The target is a co-chaperone DjlA N-terminal domain-containing protein from Alteromonadales. Its site is a largely helical surface, with a hydrophobic patch, several acidic residues and an adjoining loop.

Target sequence: MILARLRRLLSSEQDSGIKQSEVDARLACAALLLEVSRSDGSQSPEEKAAIWHLLEEGFSLSERELRLLFDQALEVSEEASDLFAFTSVAKKNLSQAQKIALIQGLWRVAYADGDLDPQEEGVIRKVADLLYVSHGDYIQAKLAAQPAQ

Starting minibinder, 88 residues: SEEEEEKEDRKARSMLLFMIKLTAVQLRRLIKRNGGFKSKKAPLLAKLLKTLYTLVEEGEISVEDAFEMINILIKIFKEVSEEIKESQ

A model of the two together, with the target as the first chain:
Amino acid sequence: MILARLRRLLSSEQDSGIKQSEVDARLACAALLLEVSRSDGSQSPEEKAAIWHLLEEGFSLSERELRLLFDQALEVSEEASDLFAFTSVAKKNLSQAQKIALIQGLWRVAYADGDLDPQEEGVIRKVADLLYVSHGDYIQAKLAAQPAQ
Amino acid sequence: SEEEEEKEDRKARSMLLFMIKLTAVQLRRLIKRNGGFKSKKAPLLAKLLKTLYTLVEEGEISVEDAFEMINILIKIFKEVSEEIKESQ
């Protein structure tokens, strides 16, 4: 399912000169950020905005590119919440430094309201385990994402 | 400049469309996960989210008014979520 959606996205992006692996990585990262934004209650506008800004900043995307990416990521996320599938695509296509940056991004989304939800923390820990991010790097990413005192 | 103001307006509208769509996805997930509970507010919220999306997309609402409206809709979402929690 996710692979079919990635291939469809890539068919529409081929004229842009973007590599297949880069598009796969962008979609996987967006989907993982949306998984952390998942909640029983509503996410705050700040958390929603944080997701937008993290991808804009991390991939240097225009607003049109962001709009297209999020439309695809929301569609994939709505059809199936498959943390393993999203993480497998990220693992295949991200460098170790990019994996650590993703974990920090997930923490920034989780901290956007100022309160940490135990469900969000559990998702981030599971993603870090699946990406083989060391405990030391995991802790460093968490500390780096915390709001300034 | 006019070009920078138009760029910022497009960015703001694109972000608003994302926020509305994400809220709609979250509502559908909440209802699906808790399909045994019926909220009177949930169908209204879904309709309001769709209407707001169209207004922003078509340029029929200012950025400022759209931000105010999405804040209101998120508060209604919180009420729907609380109703579901209390029913369990």

The binder lays helix 1 across the target's patch (L34, I51, W52, F70, L74), while helix 3 meets the target's D40 to P45 stretch. Every structure here, and every rise, fall or tie in binding, is computed rather than measured. Each variant changes the reference, the best binder so far. Changed positions lie in helix 1 unless noted.

## Variant 1

Problem: Binding after M15R+R29K: up, down or flat?

Solution: Far down, by prediction, with no reliable pose. Binder M15 originally packs against target A49, W52 and H53, while R29 bonds to target E35 and S77. Either change could be responsible.

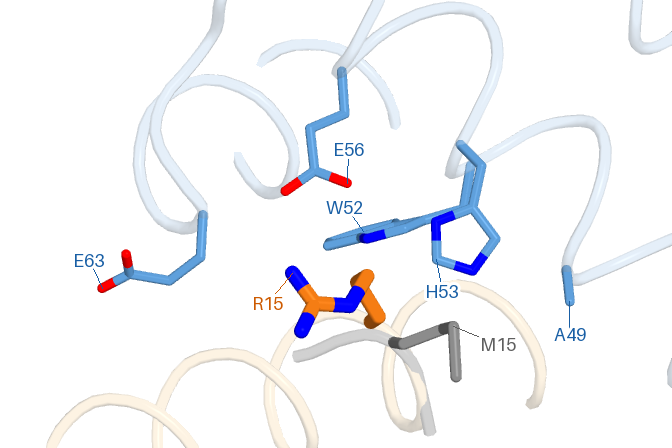
M15R overlaid on the reference pose near target A49, W52 and H53, with the old side chain gray, the new orange and target residues blue. Here and below, any dashes link polar atoms that lie close in one sampled model; only those that persist from model to model count as bonds in the text.

## Variant 2

Problem: Does S14N+R33S bind more tightly or more loosely than the reference?

Solution: Much more loosely, the prediction says, and placement is uncertain. Binder S14 touches target W52 and E63, whereas R33 has no consistent partner. Asparagine may fit poorly, though losing arginine could also matter.

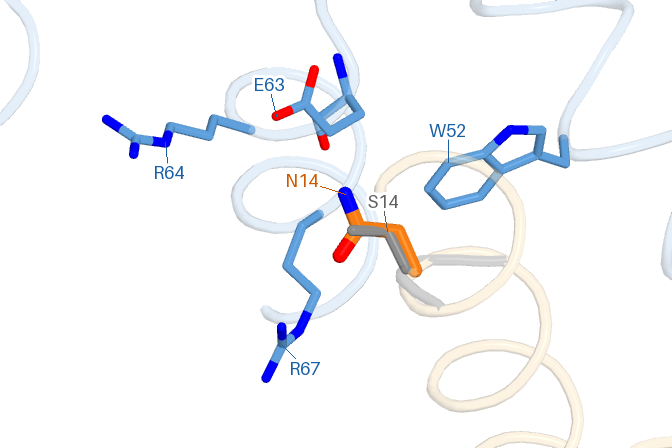
S14N overlaid on the reference pose near target W52 and E63.

## Variant 3

Problem: What is S14M+M15R likely to do to binding?

Solution: Likely enhance it greatly, and this becomes the reference. M14 keeps serine's partners, target W52 and E63, while R15 holds target W52 and H53 but releases A49. Both long side chains may cover the tryptophan well, apparently outweighing binder K11's lost salt bridge to target E56.

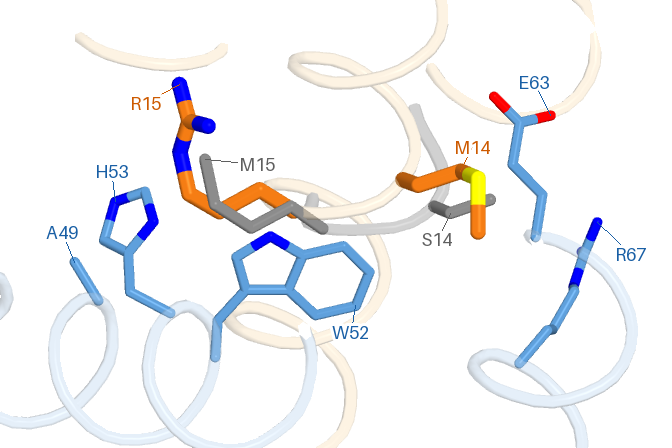
S14M+M15R beside target W52, H53 and E63.

## Variant 4

Problem: Say we introduce K11R+L22I. Gain, loss or no real change?

Solution: A large predicted loss. Position 11 only grazes the target either way. I22 trades target L74 for F70, and binder F18 loses target L34. Isoleucine's branching close to the backbone may disturb the neighboring packing.

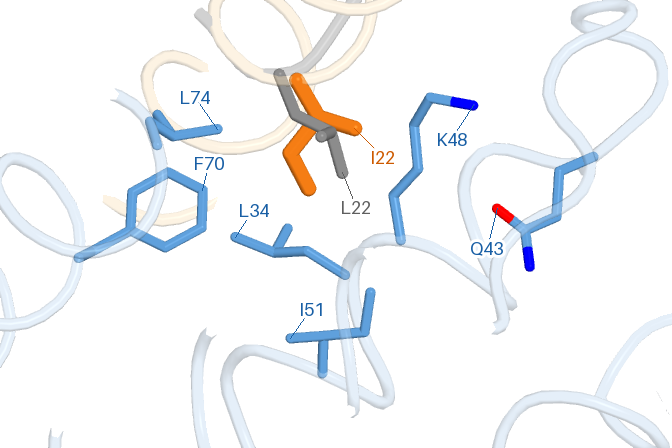
L22I among target L34, K48, F70 and L74.

## Variant 5

Problem: How should M14S+L22N affect target engagement?

Solution: Probably no real change, so the reference stays. S14 hydrogen-bonds to target E63. N22 gives up target L34 and K48, keeps L74 and hydrogen-bonds to Q43. These polar bonds may offset the lost packing and two lost salt bridges elsewhere.

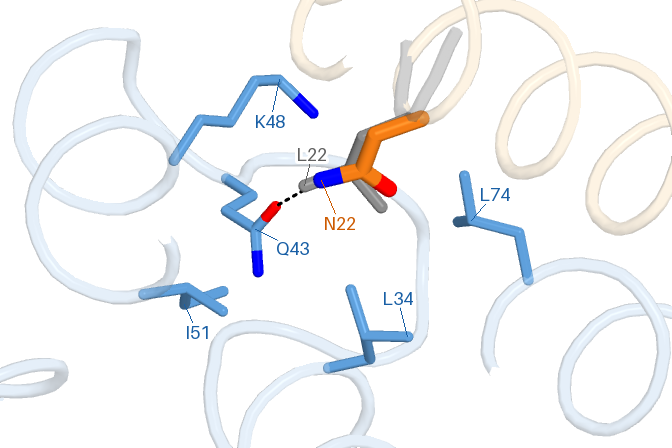
L22N near target Q43, K48 and L74.

## Variant 6

Problem: Does R15N+R29Y send binding up, down or nowhere?

Solution: Sharply down in the model, which finds no dependable pose. Asparagine has less reach toward target W52 and H53, and tyrosine cannot reproduce binder R29's salt bridge to target E35.

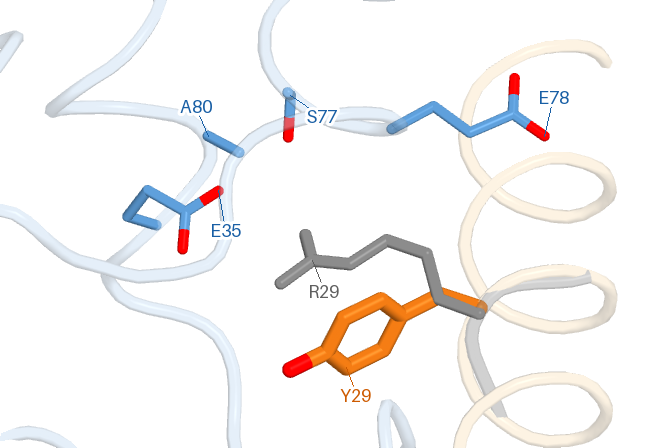
R29Y overlaid on the reference pose near target E35, S77 and E78.

## Variant 7

Problem: Is F18G+R28S a tighter or looser binder?

Solution: Far looser, by prediction, without a convincing pose. Glycine removes the ring nestled in the target's hydrophobic patch and tends to destabilize helices. Serine also forfeits binder R28's salt bridge to target E78.

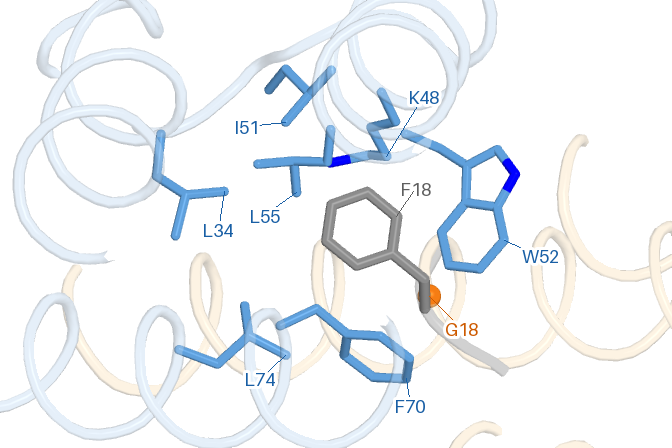
F18G overlaid on the reference pose among target L34, I51, W52, F70 and L74.

## Variant 8

Problem: What will R15K+F18Q likely do to binding?

Solution: Likely diminish it greatly, with docking unresolved. Polar glutamine is probably a poor substitute for phenylalanine in the hydrophobic patch. Lysine keeps the charge beside target W52 and H53 but lacks arginine's flat tip.

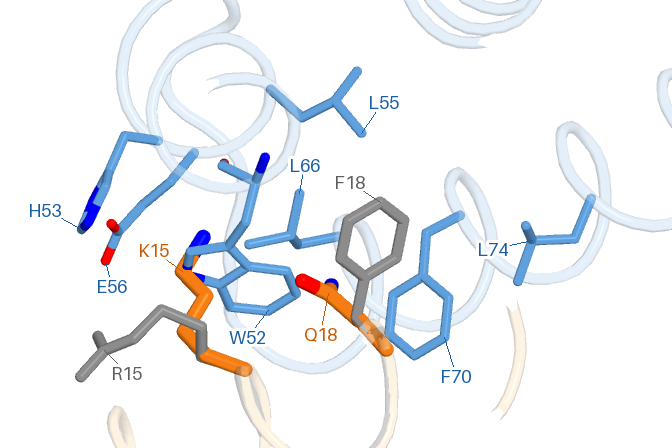
R15K+F18Q overlaid on the reference pose near target W52, H53 and F70.

## Variant 9

Problem: Suppose we make K11I+R15I. Gain, loss or neither?

Solution: A heavy computed loss, with no trustworthy pose. Two positive charges disappear near target E56 and E63, and the shorter I15 may miss arginine's packing against target W52 and H53.

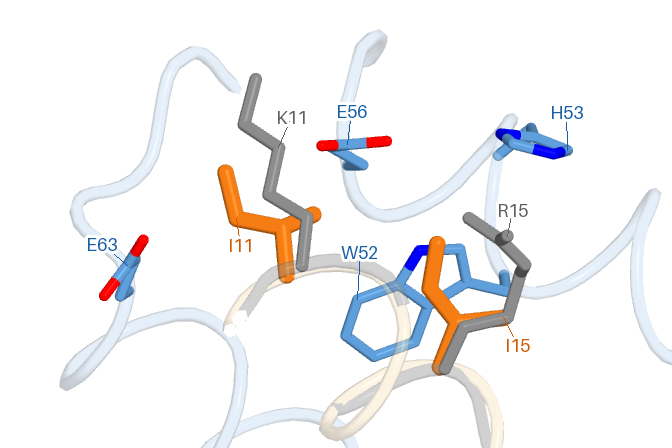
K11I+R15I overlaid on the reference pose near target W52, H53 and E56.

## Variant 10

Problem: What does R29K+S81Q mean for engagement?

Solution: Probably weaker engagement. K29 still pairs with target E35 but sits near the like-charged target R38. In helix 3, Q81 bonds to the backbone of target G41, where serine only brushed D40. Binder L30 and K85 both lose D40, which may contribute.

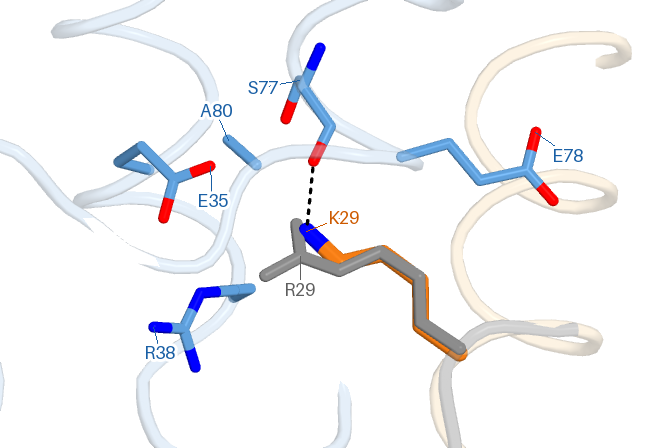
R29K beside target E35, R38 and S77.

## Variant 11

Problem: Up, down or flat for T23D+R28H?

Solution: Down, as modelled. Where threonine hardly touched the target, D23 bonds to target S42 and forms a salt bridge with K48. But H28 merely rests on target E78, losing arginine's salt bridge, and binder F18 loses target L74. The losses seem to outweigh the new bonds.

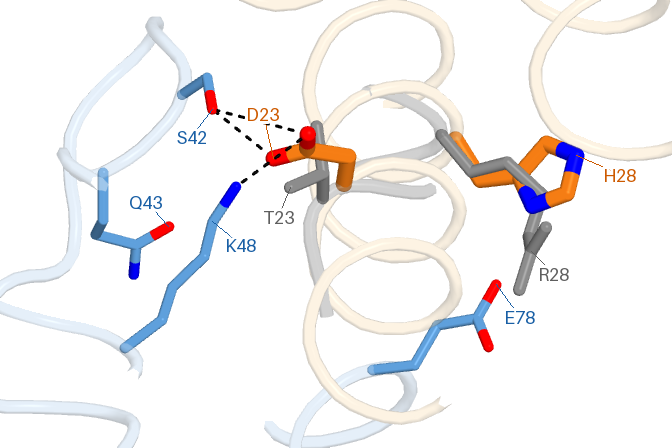
T23D+R28H near target S42, K48 and E78.

## Variant 12

Problem: Would R15M+L17K tighten or loosen binding?

Solution: Loosen it considerably, the model suggests, leaving no settled pose. Methionine sat against target W52 and H53 in the starting design, so it can fit. Binder L17 skims target R67, which might repel a lysine.

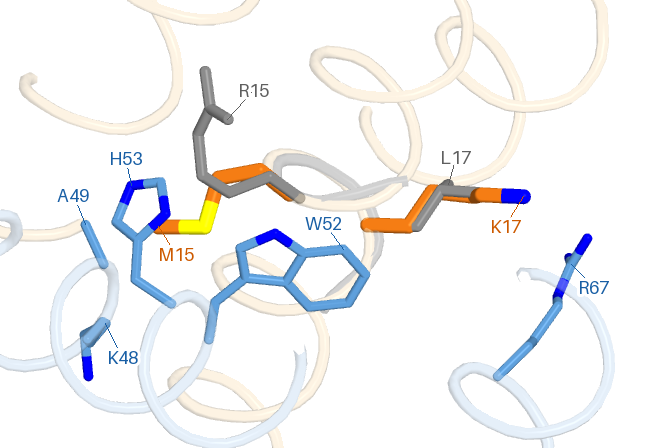
R15M+L17K overlaid on the reference pose near target W52, H53 and R67.

## Variant 13

Problem: What is the likely effect of R29K+E86K?

Solution: Likely much poorer binding, with an uncertain pose. Lysine offers fewer hydrogen-bond donors than arginine to target E35 and S77. Binder E86, in helix 3, has no lasting target partner, so contacts don't explain why this pair fares worse than R29K+S81Q.

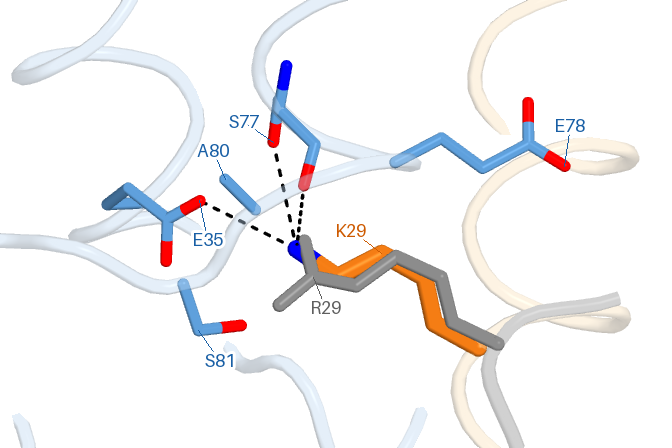
R29K near target E35, S77 and E78.

## Variant 14

Problem: Say we try F18Y+M19V. Do we gain or lose?

Solution: We lose heavily in the prediction, and no clear pose emerges. Tyrosine's hydroxyl may crowd the hydrophobic patch, while valine may fall short of target P45, which binder M19 touches.

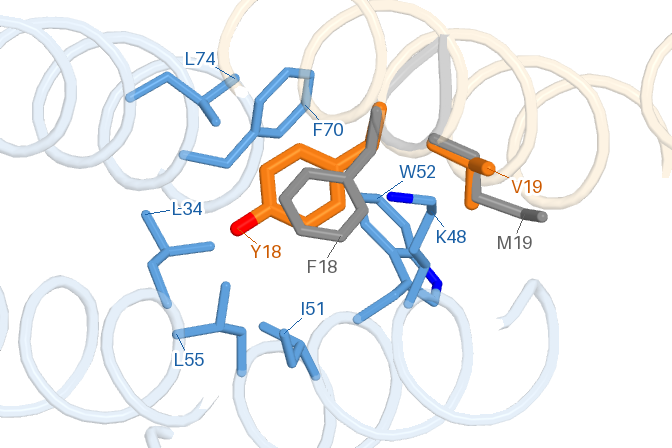
F18Y+M19V overlaid on the reference pose near target L34, W52 and F70.

## Variant 15

Problem: What consequence should K32R+I74H have for engagement?

Solution: Probably much stronger engagement, and this becomes the reference. R32 hydrogen-bonds to the backbone of target E78, where lysine had no stable contact. In helix 3, H74 keeps isoleucine's contact with target P45 and trades K48 for S44. Binder K11 also regains its salt bridge to target E56. Either change, or both, may improve the binder's seating.

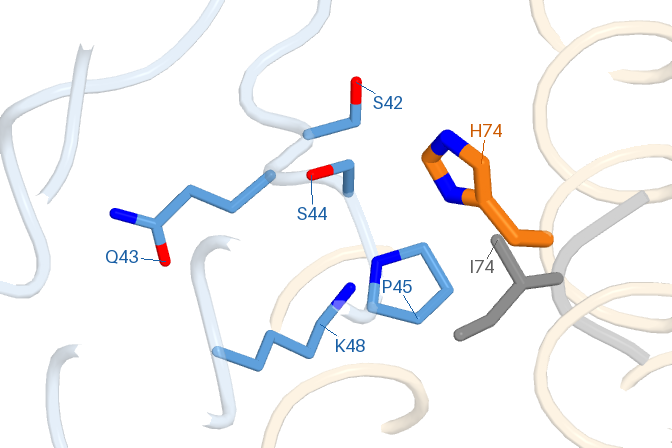
I74H beside target S44, P45 and K48.

## Variant 16

Problem: With T23Y+V25H, is binding up, down or flat?

Solution: Far down, computationally. Y23 packs against target K48, which threonine only grazed. H25 keeps valine's partners, target L74 and E78, and adds hydrogen bonds to S77 and E78. Yet binder K11, M14 and R15 lose target E56, E63 and A49, respectively. The bulkier rings may shift the helix.

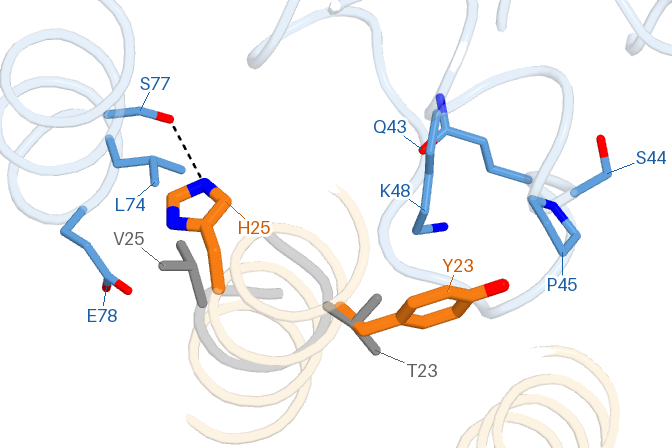
T23Y+V25H near target K48, L74, S77 and E78.

## Variant 17

Problem: Does M14W+F18Q bind more tightly or more loosely?

Solution: Far more loosely, by prediction, with no credible pose. Glutamine again replaces the ring in the hydrophobic patch, and tryptophan may be too bulky for methionine's place against target W52, E63 and R67.

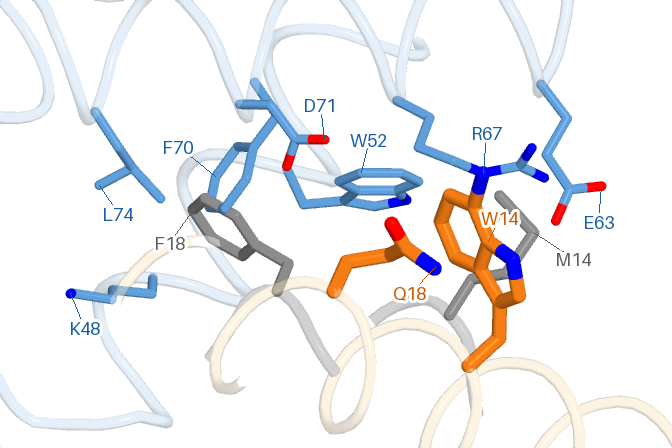
M14W+F18Q overlaid on the reference pose near target W52, R67 and F70.

## What this target wants

The best design carries S14M+M15R+K32R+I74H. It is predicted to bind far better than the start, with a confidently modelled interface.

Final sequence: SEEEEEKEDRKARMRLLFMIKLTAVQLRRLIRRNGGFKSKKAPLLAKLLKTLYTLVEEGEISVEDAFEMINILHKIFKEVSEEIKESQ

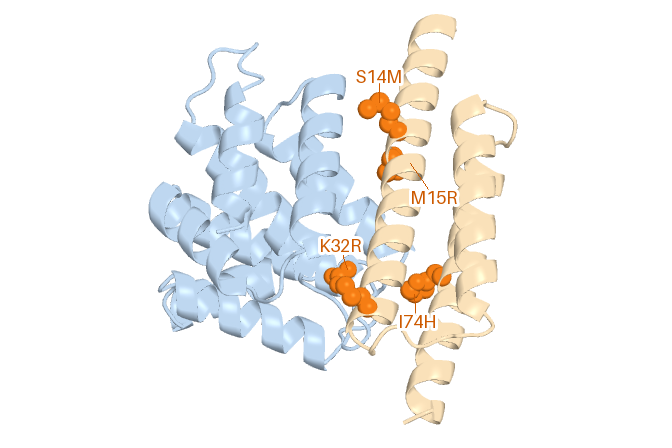
The final complex, with the target pale blue, the binder pale orange and changed side chains as orange spheres.

Because changes came in pairs, individual preferences are inferences. The predictions favor binder F18 in the target's hydrophobic patch, flanked by L22 and a compact V25. Around target W52 they favor M14 and R15, although S14 combined with N22 does about as well.

They also favor positive side chains facing the target's acids: binder R10 with E63, K11 with E56, K21 with D71, R28 with E78 and R29 with E35. Binder R32 reaches the backbone of target E78, while Q26 and helix 3, including H74, hold the target's D40 to P45 stretch.

The predictions argue against replacing binder F18, R15, R28 or R29, even with similar residues, and against placing rings at both 23 and 25. They also caution against adding local bonds at the expense of contacts farther along helix 1.